User: What is the target, and where does the binder sit on it?

Target sequence: MIRTICLAALLTLGGMTAANDVASEPTVNINQADAATLAEALHGVGLARAEAIVRYREANGGFMTPEELANVSGIGLATVDRNQARIRVSDEE

Starting binder: SYRRIIRFYKRILERYARLFASIESYRRIVRAQKFLKFVLRKIEEALRSPDLSPEDRRRLRHYRRAFRILIRFFERKKRRYLRERRRA

Folding the sequences together gives this model.
């Protein structure tokens, strides 16, 4: 708590006007990206699991939420949680 | 620590509560409810752990209750959908 406030104050002092770079972490659309792109973008997801993601979305008409990724074989809630900032289900931001 | 996963459960709850208003497909209602029941089972498993802090136990009980409520809302929506389809 105190450490968080100090970090925020430090960022405010050092670069308030330049603090627009919030989305420095790349994201991936799990309803559109191919398996290679998914494997590159998602921590703990190799090519085999990325191919399973593609197969799942084709069989089910796409993901409704990022968290639904946990229904894919070999991907659990912990893996989705780790990647939550990297996952989109649509291209609208 | 359970703090990270409890925050994740909160996010799921918020997302599916918003989704509830917009879902009109029977298949999507069933998929959403099935996923929520899966998460509820994980919360119930976590509550059986002897290693929980009192604070984490209180938070998990809160989300267990919230997920049960949302699952009931999806159940009612599913049953309403079936009734309306059968009358047509």
């Amino acid at each position: 708590m105190i450490r968080t406030i100090c970090l925020a104050a430090l960022l405010t002092l050092g670069g308030m006007t330049a603090a627009n770079d919030v989305a420095s972490e790349p994201t991936v659309n799990i309803n559109q990206a191919d398996a290679a792109t998914l494997a590159e973008a998602l921590h703990g997801v190799g090519l085999a699991r990325a191919e399973a993601i593609v197969r799942y979305r084709e069989a089910n008409g796409g993901f409704m939420t990022p968290e639904e990724l946990a229904n894919v074989s070999g991907i659990g809630l912990a893996t989705v949680d780790r990647n939550q900032a990297r996952i989109r289900v649509s291209d609208e931001e | 620590s359970y703090r990270r996963i409890i925050r994740f459960y909160k996010r799921i709850l918020e997302r599916y509560a918003r989704l509830f208003a917009s879902i009109e497909s029977y298949r999507r209602i069933v998929r959403a409810q099935k996923f929520l029941k899966f998460v509820l089972r994980k919360i119930e498993e976590a509550l059986r752990s002897p290693d929980l802090s009192p604070e984490d136990r209180r938070r998990l009980r809160h989300y267990r209750r919230a997920f049960r409520i949302l699952i009931r809302f999806f159940e009612r929506k599913k049953r309403r959908y079936l009734r309306e389809r059968r009358r047509a």

Model: The target is competence protein ComEA from Gammaproteobacteria, or possibly one domain of it. The site spans short helices and a loop, mixing acidic side chains with the hydrophobic M64 and L77. The 88-residue minibinder meets it with helices 1 and 2. All structures and binding outcomes here are computed predictions, not measurements.

User: Call the best binder so far the template. What does F8V+R15K do in the first round?

Model: Predicted affinity increases, and this becomes the template. On helix 1, V8 keeps the phenylalanine's contacts with target L77 and D81 but gives up E67 and V80. K15 retains the salt bridge to target E67 while leaving T65 and P66. Binder I12 now reaches target L77, and binder Y16 hydrogen-bonds to target E68. Smaller side chains may let the helix settle better, though neither edit can be credited alone.

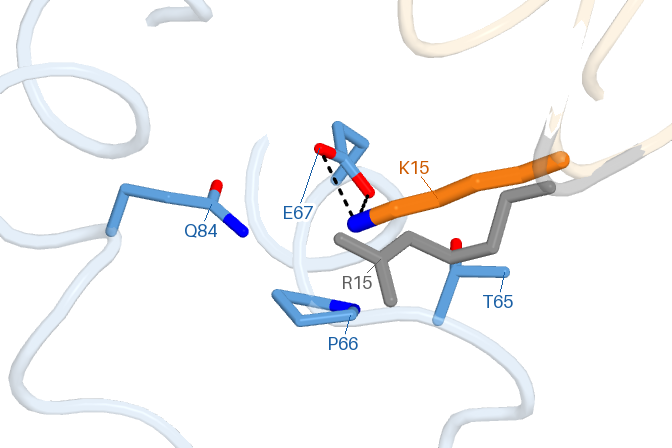
R15K near target T65, P66 and E67, with the old side chain gray, the new one orange and target residues blue. Each close-up shows one of several predicted models, with close polar atoms joined by dashes; the text goes by what most predictions agree on, which may be fewer bonds.

User: What about R11V+A32G?

Model: That is computed to be unfavorable. Binder R11 forms a salt bridge with target D81 and rests against Q84, whereas valine only grazes the surface. Position 32, on helix 2, hardly meets target M64 either way. The lost charge pair is a plausible cause, but glycine may also loosen the helix, and binder Y16 loses its bond to target E68.

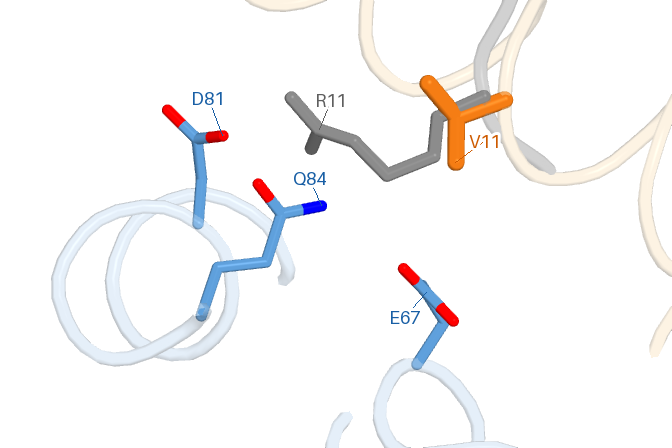
R11V with target E67, D81 and Q84.

User: And R18V+R28N?

Model: Predicted binding is essentially unchanged, so the template stays. Binder position 18 has no lasting target contact in either form. On helix 2, N28 lies against target M64 as arginine does, suggesting that this contact needs no positive charge.

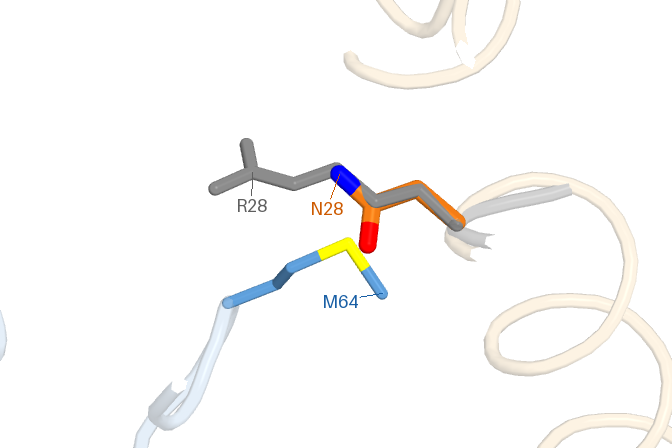
R28N beside target M64, with the old binder overlaid on the new pose.

User: How does R11K+F35Y fare?

Model: It brings a large predicted loss. In the template, R11 pairs with target D81, and F35 on helix 2 lies against target E67, E68 and N71. The variant cannot be placed reliably, so its contacts are unknown. Lysine's shorter reach or tyrosine's added hydroxyl could be responsible.

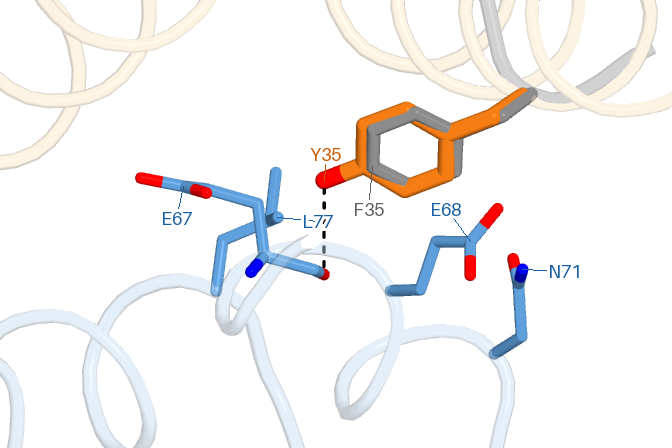
F35Y among target E67, E68, N71 and L77.

User: What happens with R4E+K15H?

Model: Predicted affinity decreases. Binder R4, early in helix 1, makes a salt bridge with target D81, which the like-charged E4 scarcely contacts. H15 replaces the salt bridge to target E67 with a hydrogen bond. Both edits remove positive charge facing acidic residues, which probably explains the result.

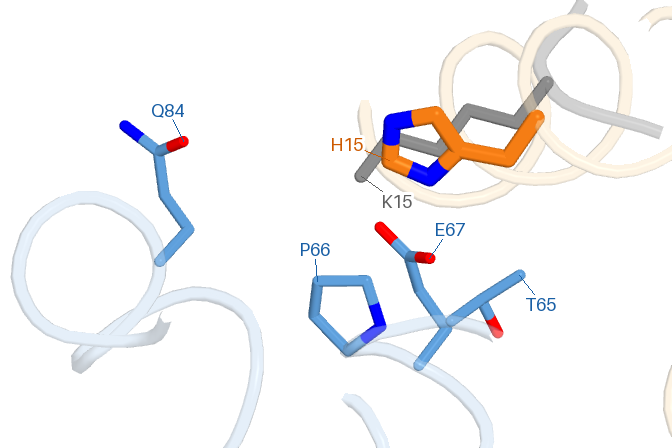
K15H with target T65, P66, E67 and Q84.

User: And F35W+F38P?

Model: The predicted effect is strongly negative. The template's F35 covers target E67, E68 and N71, and its F38 touches target A70, but the variant has no dependable pose. Tryptophan may be too bulky, and proline, lacking a backbone hydrogen-bond donor, may disrupt helix 2.

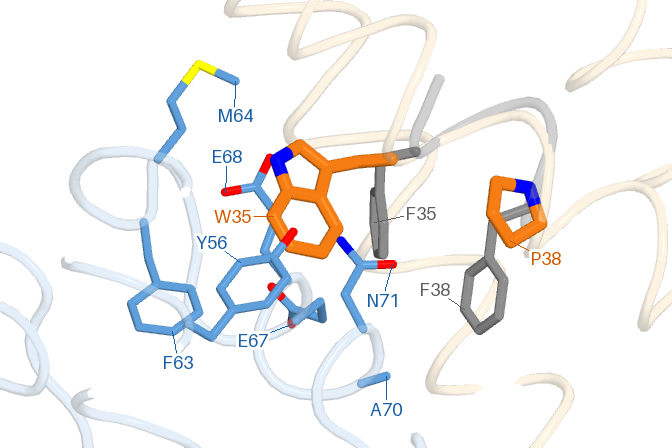
F35W+F38P overlaid on the earlier pose, near target E67, E68, A70 and N71.

User: What does R31G+F38L do?

Model: Predicted binding is reduced. On helix 2, R31 bonds to the target's G62 backbone, lies against M64 and pairs with E68. Glycine trades all this for a backbone hydrogen bond to target N71, while L38 still meets target A70. Binder R27, R28 and K34 gain contacts, but these apparently cannot offset the missing side chain and the lost bond from binder Y16 to target E68.

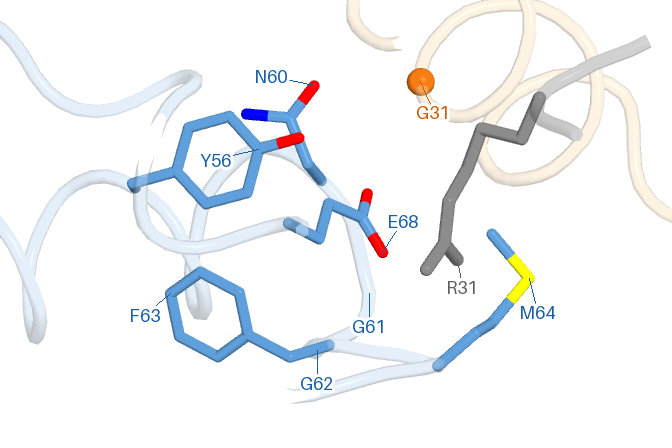
R31G with target N60, G62, M64 and E68.

User: How about Y16H+F38I?

Model: Predicted affinity decreases sharply. In the template, Y16 on helix 1 hydrogen-bonds to target T65 and E68, and binder F38 rests on target A70. No trustworthy pose emerges for the variant. Histidine may be too short to make the tyrosine's bonds, though isoleucine could contribute too.

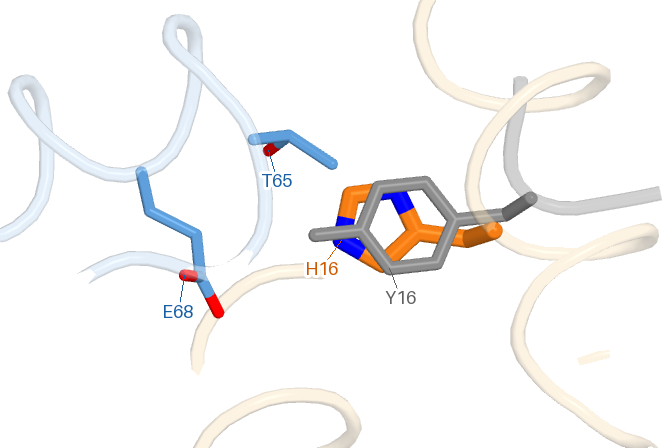
Y16H beside target T65 and E68.

User: What about R31Q+K34N?

Model: This gives a large predicted gain and becomes the template. Q31 keeps the contacts with the target's G62 backbone and M64, and a hydrogen bond replaces the salt bridge to E68. Binder position 34 makes no steady contact before or after. Binder R28 now bonds to the backbone of target G61 and G62, and binder Y16 settles against target E68. Glutamine may fit this loop more neatly than arginine, but the two edits are not tested separately.

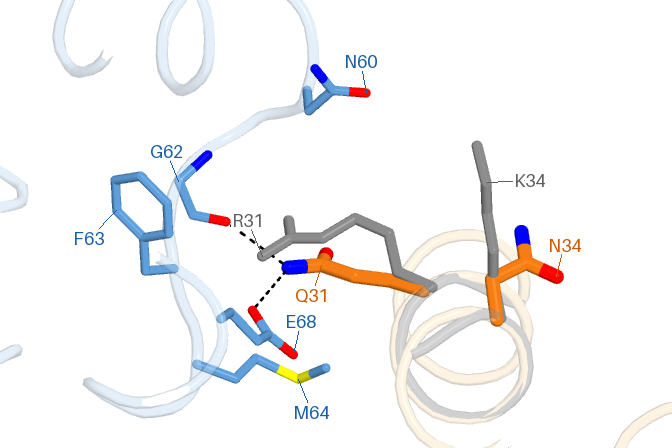
R31Q+K34N near target G62, M64 and E68, with the old binder overlaid on the new pose.

User: What comes of V8T+R76K?

Model: It is computed to be highly unfavorable. T8 exchanges valine's packing against target L77 and D81 for a hydrogen bond to D81. The binder shifts, and its Y16 no longer packs against target E68. Position 76, on binder helix 3, stays out of the interface. Since threonine is close to valine in shape, its polarity is the likelier problem.

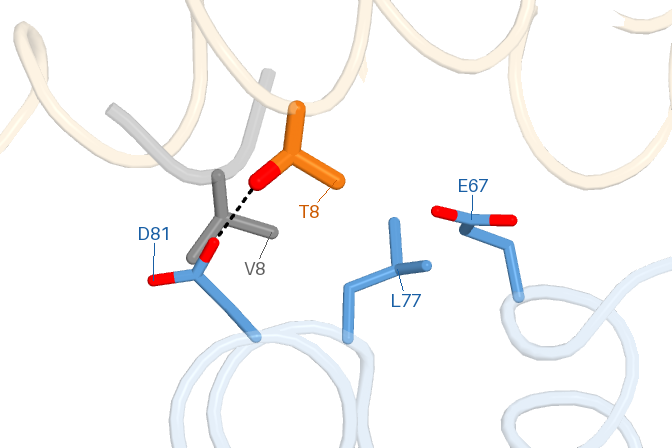
V8T with target E67, L77 and D81.

User: And K15I+R76L?

Model: Predicted binding is greatly reduced. The template's K15 lies along target E67 and pairs with its charge, while its R76 has no stable partner on the target. The variant's placement is uncertain, but isoleucine cannot form that salt bridge, which is a likely cost.

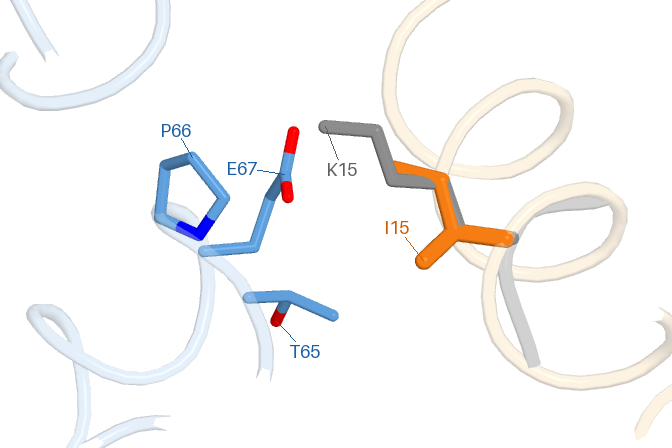
K15I overlaid on the earlier pose, near target T65, P66 and E67.

User: How does K10L+Y16Q turn out?

Model: There is a large predicted loss. Binder K10 does not engage the target, whereas Y16 both packs against and bonds to target T65 and E68. There is no reliable new pose to inspect, but glutamine presumably cannot replace an aromatic ring tipped with a hydroxyl.

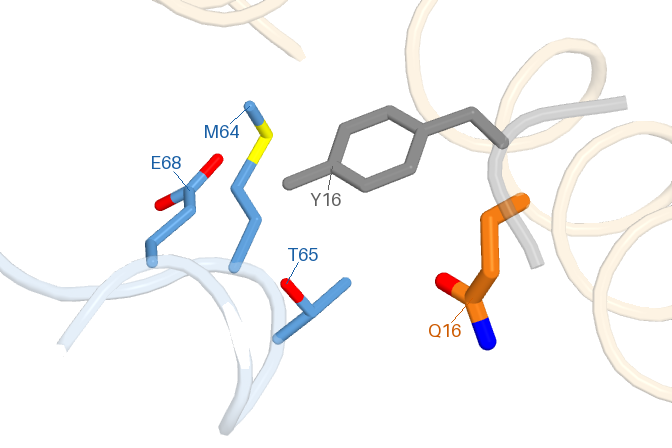
Y16Q overlaid on the earlier pose, near target M64, T65 and E68.

User: What does R28E+F38Q do?

Model: Predicted affinity decreases steeply. E28 still touches target M64 but loses arginine's bonds to the G61 and G62 backbone. Q38 swaps packing on target A70 for a hydrogen bond to N71. Glutamate's side chain cannot donate to backbone carbonyls and brings negative charge to an acidic site, so it may hurt alongside the lost hydrophobic contact.

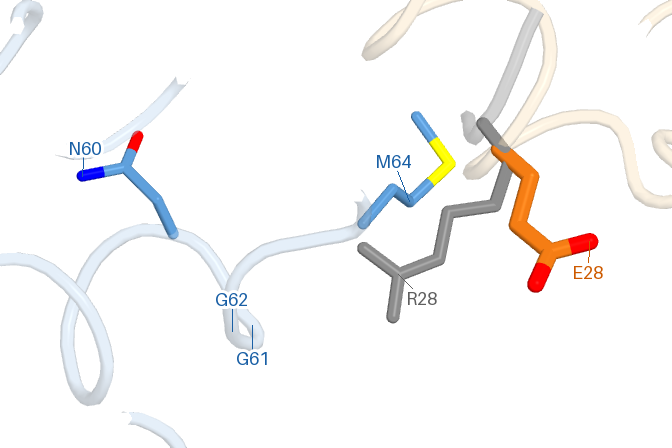
R28E with target N60, G61, G62 and M64.

User: What about V8A+A66G?

Model: The predicted effect is strongly negative. Valine packs against target L77 and D81, but alanine only brushes L77. Binder Y16 also lets go of target E68, although binder Y9, Q31 and F35 add contacts. Alanine is probably too small, and G66, though outside the interface, could destabilize binder helix 3.

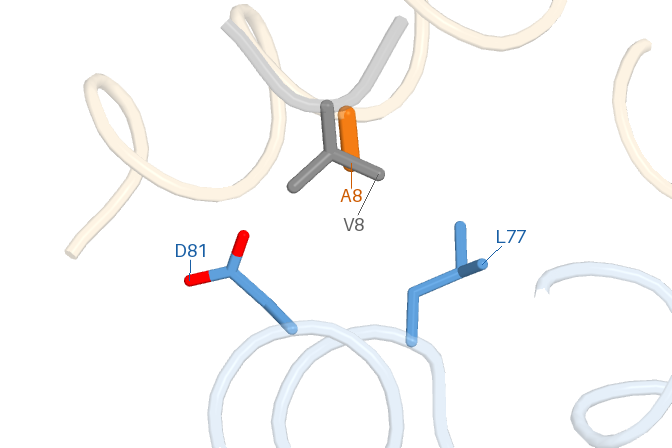
V8A beside target L77 and D81.

User: And V8L+Q31Y?

Model: That pair is computed to be very unfavorable. L8 keeps target L77 but loses D81. Y31 leaves target G62, M64 and E68 for N60. Binder F38 gains target L77 as binder I12 loses it, and binder Y16 parts from target E68. Either larger side chain may disturb the fit.

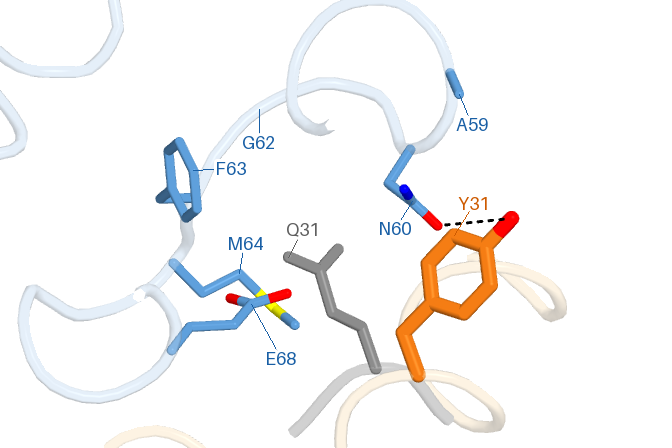
Q31Y among target N60, G62, M64 and E68.

User: What happens with I12V+I23F?

Model: Predicted binding is much reduced. On helix 1, the shorter V12 retains target E67 but no longer reaches L77. In the binder's loop, F23 meets target M64 as isoleucine does, yet binder Q31 loses its own contact with M64. A gap at one spot or crowding at the other could explain this.

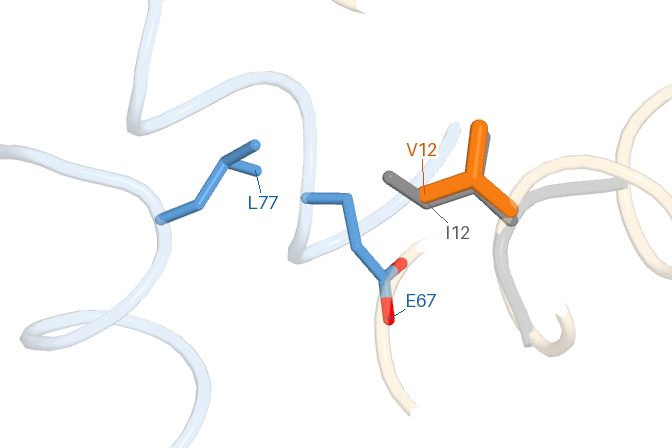
I12V beside target E67 and L77.

User: How about F35L+H62P?

Model: A large predicted loss follows. L35 keeps target E67 but loses the ring's contact with E68. Binder Y16 separates from target E68 and binder Q31 from target M64, while new contacts form with target N60 and L77. Binder position 62 is off the interface either way, but proline could distort helix 3, so the cause is ambiguous.

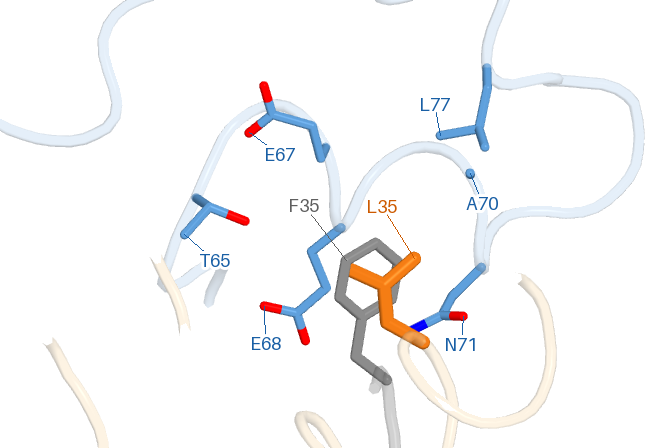
F35L with target E67, E68, A70 and N71.

User: And Y16F+F20L?

Model: Predicted affinity decreases greatly. F16 still lies against target T65 and E68 but cannot hydrogen-bond to them. Binder position 20 has no persistent target contact in either form. This points to the tyrosine hydroxyl, although L20 might alter the binder's own packing.

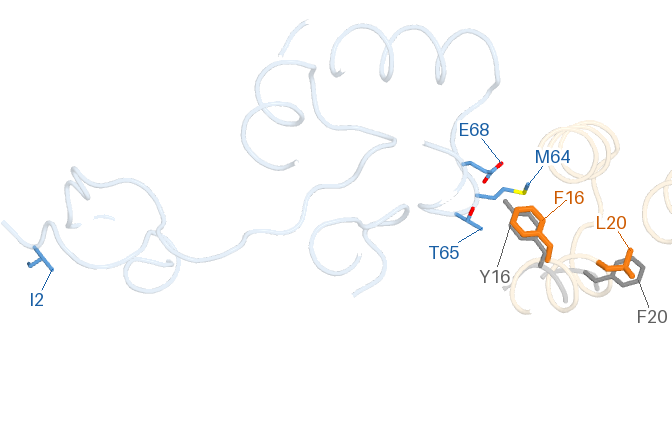
Y16F+F20L near target M64, T65 and E68.

User: Which design is best overall?

Model: The template carrying F8V+R15K+R31Q+K34N is best. Its predicted binding is greatly improved over the start, and its interface is modeled with confidence.

Its sequence is: SYRRIIRVYKRILEKYARLFASIESYRRIVQAQNFLKFVLRKIEEALRSPDLSPEDRRRLRHYRRAFRILIRFFERKKRRYLRERRRA

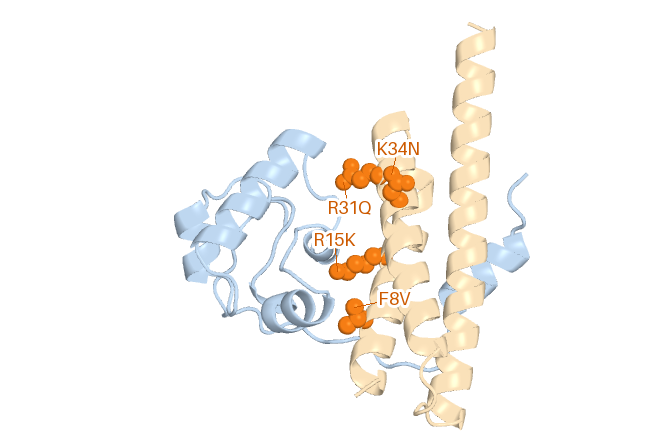
The final complex, with the target pale blue, the binder pale orange and side chains that differ from the start as orange spheres.

User: What does this target want from a binder?

Model: The edits come in pairs, so preferences at single positions are inferences. On binder helix 1, the predictions favor positive charges, with R4 and R11 facing target D81 and K15 facing target E67. They also favor branched hydrophobic residues, V8 and I12, against target L77, and a tyrosine at 16 whose hydroxyl reaches target T65 and E68.

Around target M64, they favor binder I23 for packing, with R28 and Q31 donating hydrogen bonds to the target's loop backbone. Binder F35 and F38 complete the surface, the former against target E67 and E68 and the latter against A70.

The predictions argue against acidic residues at binder positions 4 and 28, a polar, tiny or bulky residue at 8, glycine or tyrosine at 31, replacing Y16 or F35 even with close relatives, and putting proline or glycine into the helices.